Interviewer: What surface does this minibinder cover on PhoU, the phosphate-specific transport system accessory protein from Alphaproteobacteria?

The target is: MEHIVKSYDAEIRELRSLISRMGGLVEDQLSAAITALSEYDVELAAKVKAGDRQIDDLEIQVENTAVSIFARRAPVADDLREIISSLKMSAVLERAGDYAKNIAKRTIAIAQERPVGFPPTIVQMSELAATMLRDVMDAYVRHNADAAMDVWYRDEQLDNLHNTAYRQLIARMVEMPDHINTWTHLLMIAKNLERIGDQTTNLAEQIYYSVKGTILEDTRPKHDLTSSATSGPDASA

The starting binder is: GPHEEQDRRDIAEAERLLRKIQAAESSHETDRFADDSLETILAGFNRAYGNGSPAAEILIRIMIAFLRAWMKD

Designer: It covers a mostly helical face, laying its second and third helices across hydrophobic side chains bordered by lysines and arginines. The structures, and every gain, loss or lack of change in binding, are computed estimates rather than measurements. Residues I mention up to position 73 are the binder's, and higher numbers are the target's.

Interviewer: What happens with Ser26→Ala and Leu67→Pro?

Designer: Ser26, in a loop, grazes target Arg195, while Leu67 on helix 3 rests against Ile170, Met173 and Leu187. This design is predicted to bind far worse than the start, with no reliable placement. Proline probably disrupts the helix, though the two substitutions are not separated.

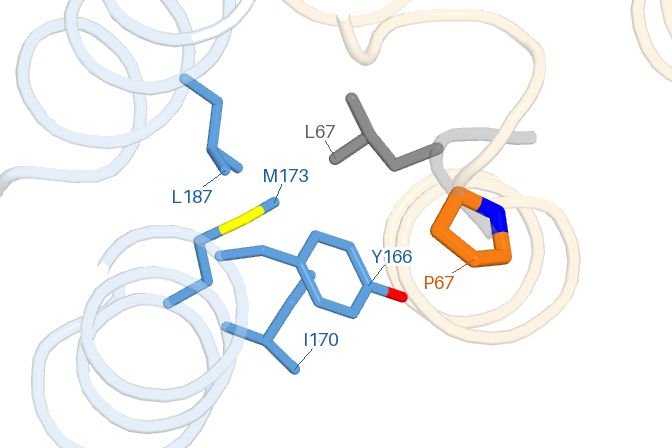
Leu67→Pro overlaid on the earlier pose near target Tyr166, Ile170, Met173 and Leu187, with the old side chain gray, the new one orange and target residues blue. The close-ups each come from a single predicted structure, whose polar contacts are dashed; some don't hold up in repeat predictions, and the text doesn't count them.

Interviewer: And Leu67→Phe alone?

Designer: Replacing that same leucine gives far better predicted binding, and this becomes the running best. Phe67 meets target Thr184 and Leu187, and binder Asp73 gains a salt bridge to Arg195. The larger ring may fill this hydrophobic patch more fully.

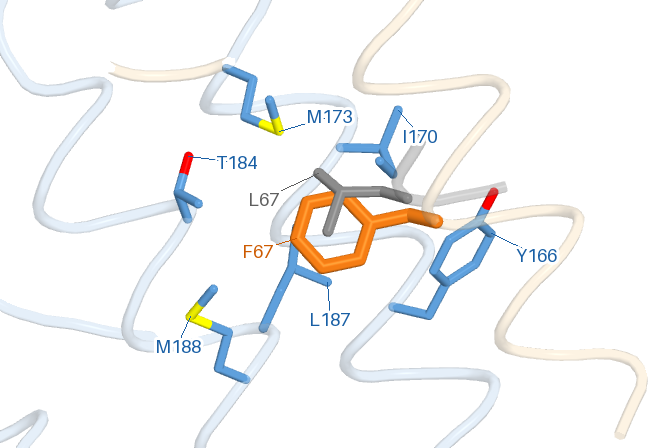
Leu67→Phe among target Tyr166, Ile170, Met173, Thr184, Leu187 and Met188.

Interviewer: What about Leu42→Phe on helix 2?

Designer: Leu42 nestles against target Ile180, Asn181 and Thr184. The design is predicted to bind far worse than the running best and has no dependable pose. There may be too little room for a ring.

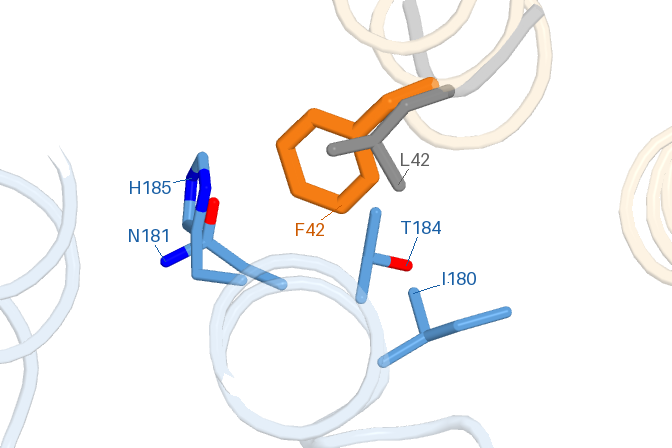
Leu42→Phe beside target Ile180, Asn181, Thr184 and His185.

Interviewer: How does Phe45→Leu fare?

Designer: Phe45, also on helix 2, leans on target Ile180. Predicted binding is worse. Leucine still reaches Ile180, but binder Ile60 loses its contact there and Tyr49 loses its hydrogen bond to Asp178, so the cost may be indirect.

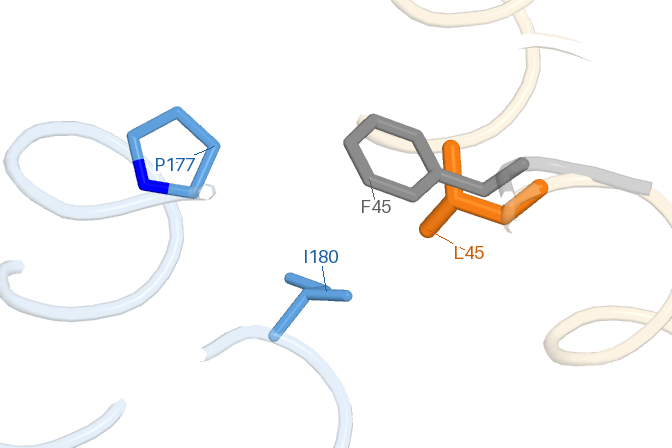
Phe45→Leu near target Pro177 and Ile180.

Interviewer: Suppose Leu38→Val comes with Leu42→Ala?

Designer: Leu38 on helix 2 touches target Met188, and Leu42 touches Ile180, Asn181 and Thr184. The pair is predicted to bind far worse. Val38 meets Thr184 instead, while Ala42 only skims Ile180 and Asn181. The shorter side chains probably leave the interface underfilled.

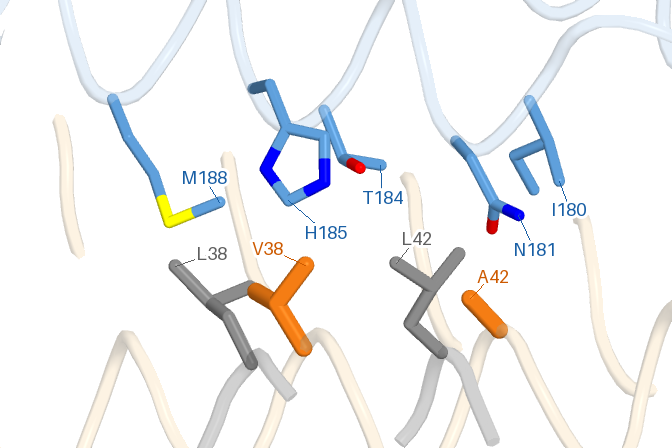
Leu42→Ala and Leu38→Val with target Ile180, Asn181, Thr184, His185 and Met188.

Interviewer: What of Asp31→Ile with Glu39→Trp?

Designer: Both acids sit on helix 2. Asp31 hydrogen-bonds to target Tyr99 and forms a salt bridge with Arg195, while Glu39 pairs with Arg106. Predicted binding is far worse, and no trustworthy pose emerges. Removing two negative charges that face arginines is a plausible cause.

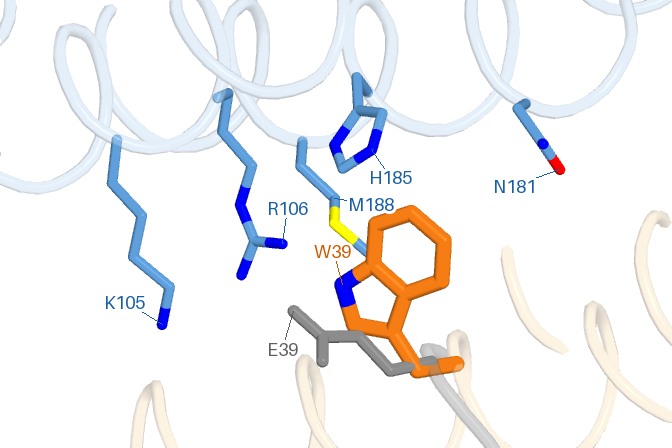
Glu39→Trp near target Lys105, Arg106, Asn181, His185 and Met188.

Interviewer: And Glu39→Asp with Phe45→Val?

Designer: Glu39 has that bridge to Arg106, and Phe45 lies against Ile180. This design is predicted to bind far better, so both substitutions join Phe67 in the running best. Asp39 bridges to target Lys105 as well as Arg106, binder Asp35 also gains Lys105, and His28 gains a hydrogen bond to Asp98. Val45 hardly reaches Ile180. The richer charge network may explain the gain, but neither substitution can be credited alone.

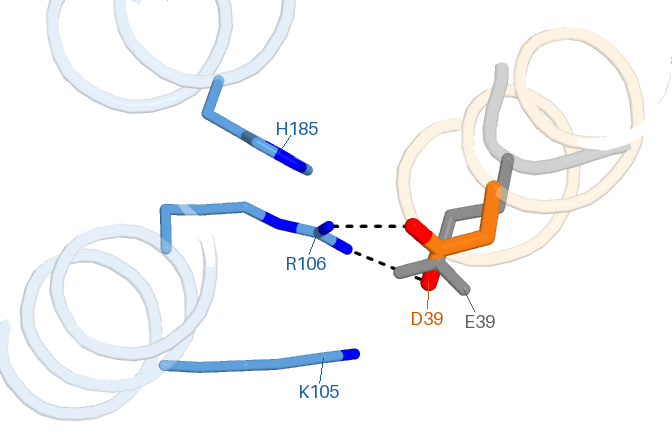
Glu39→Asp beside target Lys105, Arg106 and His185.

Interviewer: What do His28→Val and Leu38→Tyr do?

Designer: His28 on helix 2 lies against target Arg95 and hydrogen-bonds to Asp98 and Tyr99, while Leu38 touches Met188. The design is predicted to bind far worse, with its placement uncertain. Valine cannot make those hydrogen bonds, and tyrosine may crowd the interface.

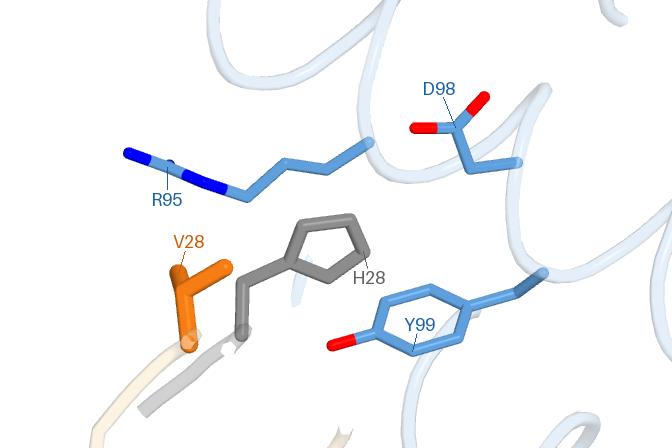
His28→Val with target Arg95, Asp98 and Tyr99.

Interviewer: How about Asp31→Ile with Leu38→Ala?

Designer: Asp31 holds target Tyr99 and Arg195, and Leu38 covers Met188. Predicted binding is far worse. Ile31 rests on Lys191 and Arg195 without balancing their charge, and Ala38 just brushes Thr184. The binder shifts, and His28 loses both hydrogen bonds. Lost charge pairing, lost bulk or both could be responsible.

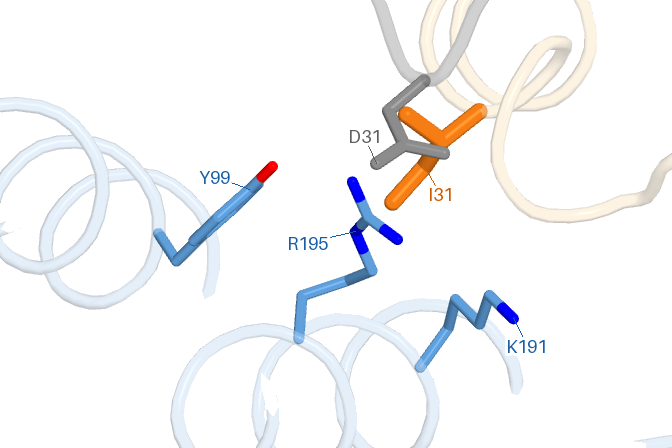
Asp31→Ile near target Tyr99, Lys191 and Arg195.

Interviewer: What follows from Val45→Ile and Ile60→Trp?

Designer: Val45 grazes target Ile180, which Ile60 on helix 3 contacts more fully. This pair is predicted to bind worse. Ile45 remains marginal, while Trp60 reaches both Met173 and Ile180. Binder Asp35 loses touch with Met188, but the contacts don't clearly explain the decline.

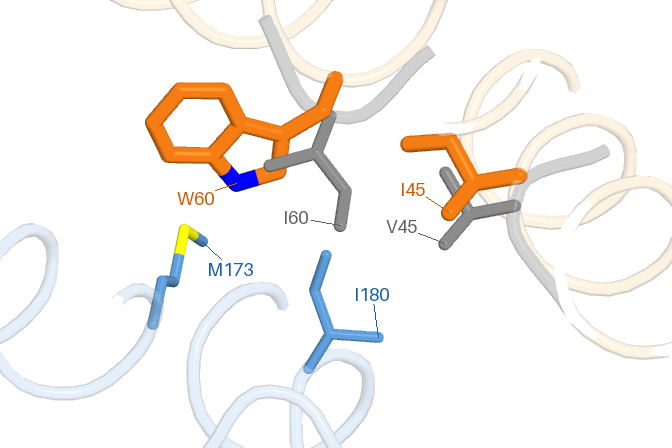
Ile60→Trp and Val45→Ile beside target Met173 and Ile180.

Interviewer: And Arg32→His with Lys72→Arg?

Designer: Arg32 on helix 2 forms a salt bridge with target Asp98, whereas Lys72 on helix 3 has no consistent partner. The design is predicted to bind far worse. Neither new residue keeps a target contact, and the hydrogen bonds from His28 to Asp98 and from Trp70's backbone to Lys191 disappear. Losing the Arg32 bridge may matter, though that substitution is not isolated.

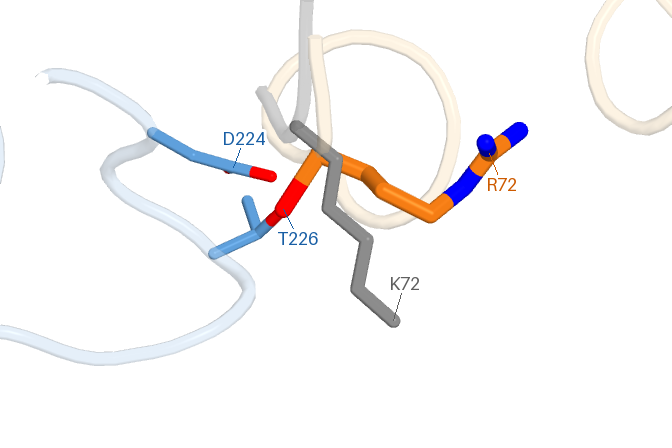
Lys72→Arg near target Asp224 and Thr226.

Interviewer: What does Phe67→Asp give?

Designer: Phe67 sits against target Thr184, Leu187 and Met188. With aspartate, predicted binding is far worse. The binder moves, Asp67 meets Tyr166, and His28's hydrogen bonds are lost. A small, charged side chain probably suits this hydrophobic patch poorly.

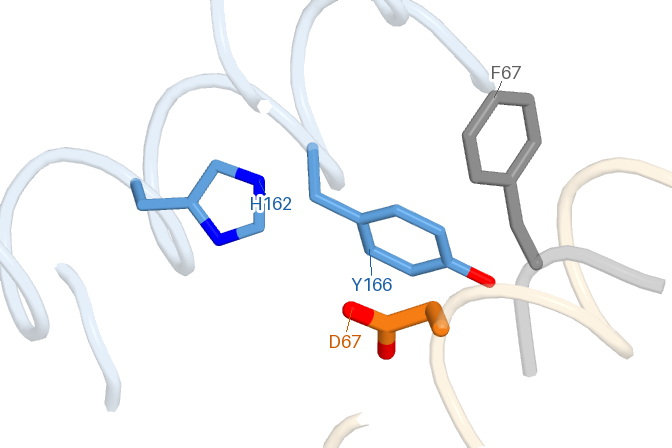
Phe67→Asp near target His162 and Tyr166, with the old binder overlaid on the new pose.

Interviewer: How does Ile64→Arg compare?

Designer: Ile64 on helix 3 contacts target Ile170 and Met173. The design is predicted to bind far worse. Arginine only skims Tyr166 and Ile170 in a displaced pose, likely because its charge is costly to bury among nonpolar residues.

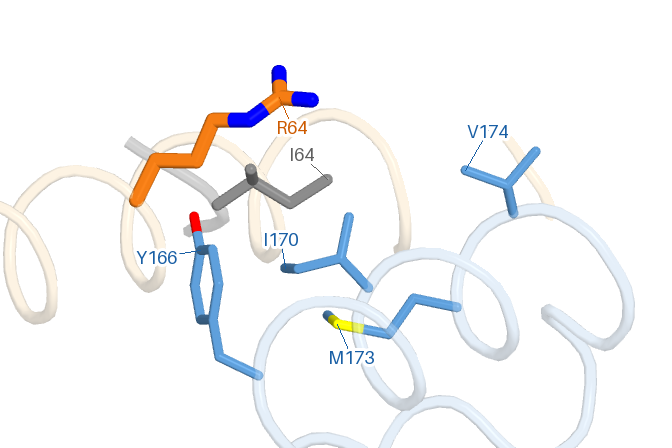
Ile64→Arg among target Tyr166, Ile170, Met173 and Val174.

Interviewer: What about Leu38→Ser?

Designer: Leu38 rests on target Met188, and the substitution makes predicted binding far worse. Serine forms a hydrogen bond with Arg106, which apparently cannot make up for the lost hydrophobic contact.

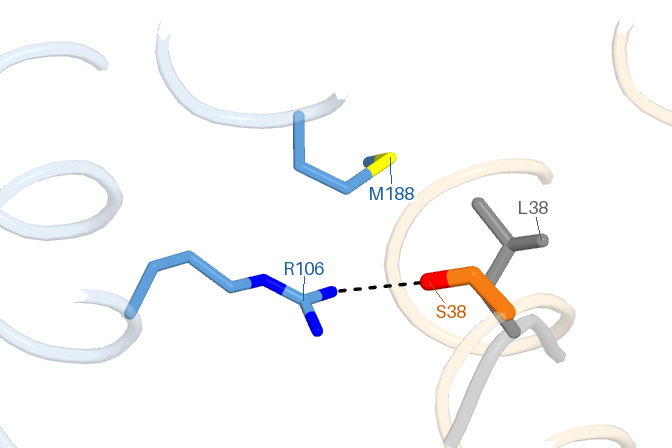
Leu38→Ser with target Arg106 and Met188.

Interviewer: And Leu42→Ser?

Designer: In the running best, Leu42 touches target Asn181 and Thr184. This design is also predicted to bind far worse. Serine hydrogen-bonds to Asn181, but binder Ile60 and Ile64 lose packing contacts, and Asp39 loses Lys105. Together with the phenylalanine result, that suggests a site suited to a medium-sized hydrophobic residue.

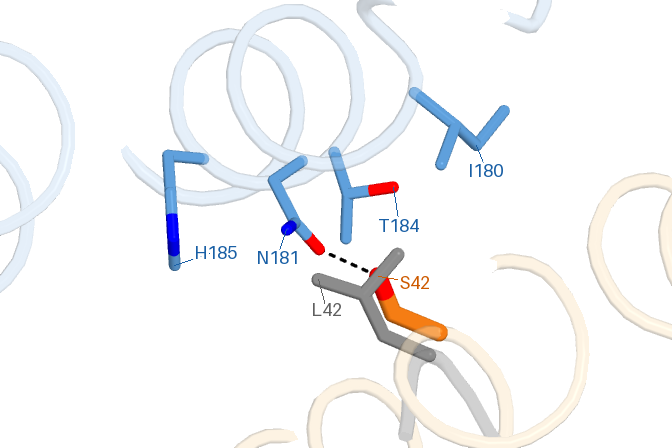
Leu42→Ser beside target Ile180, Asn181, Thr184 and His185.

Interviewer: What happens with Asp73→Leu?

Designer: Asp73, at the binder's tail, holds target Arg195 through a salt bridge and a backbone hydrogen bond. The design is predicted to bind better and becomes the running best. Leucine keeps only the backbone bond, so the contacts leave the gain unexplained.

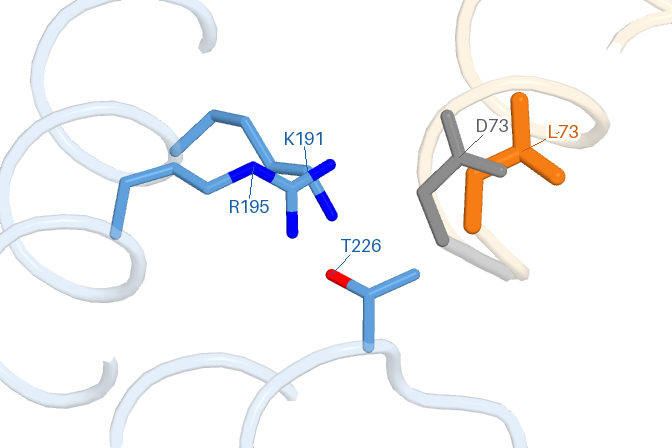
Asp73→Leu near target Lys191, Arg195 and Thr226.

Interviewer: Which design ranks highest overall?

Designer: The one carrying Glu39→Asp, Phe45→Val, Leu67→Phe and Asp73→Leu. It is predicted to bind far better than the start, with a confidently modelled interface.

Its sequence is: GPHEEQDRRDIAEAERLLRKIQAAESSHETDRFADDSLDTILAGVNRAYGNGSPAAEILIRIMIAFFRAWMKL

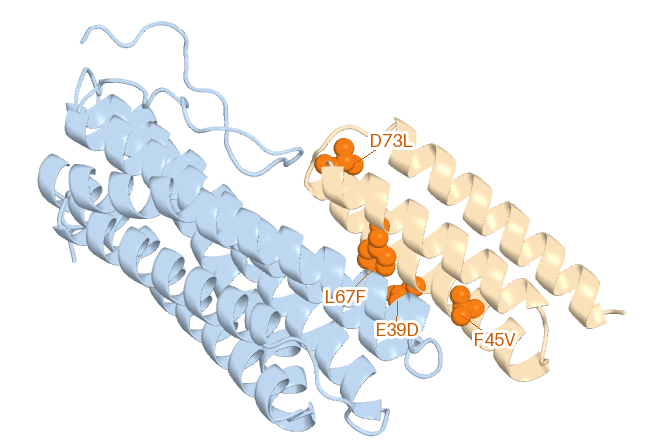
The whole final complex, with the target pale blue, the binder pale orange and side chains that differ from the start as orange spheres.

Interviewer: So what does this target want from a binder?

Designer: The predictions favor a closely fitted hydrophobic center. That means leucine at binder position 38 against target Met188, leucine at 42 against Ile180, Asn181 and Thr184, isoleucine at 64 against Ile170 and Met173, and phenylalanine at 67 against Thr184, Leu187 and Met188.

Around it, they favor complementary polar groups: binder Asp31 facing Tyr99 and Arg195, Asp35 and Asp39 facing Lys105 and Arg106, and His28 and Arg32 near Asp98. That evidence comes from contacts and paired substitutions, so individual contributions are less certain, as is the value of valine at 45. Not every salt bridge is needed, since leucine outranks aspartate at 73.

The predictions argue against charge at 64 or 67, proline within helix 3, and stripping the acids from helix 2. They also disfavor shrinking the leucines at 38 and 42 or swapping them for rings, and a new hydrogen bond at either position does not appear to replace the packing it costs.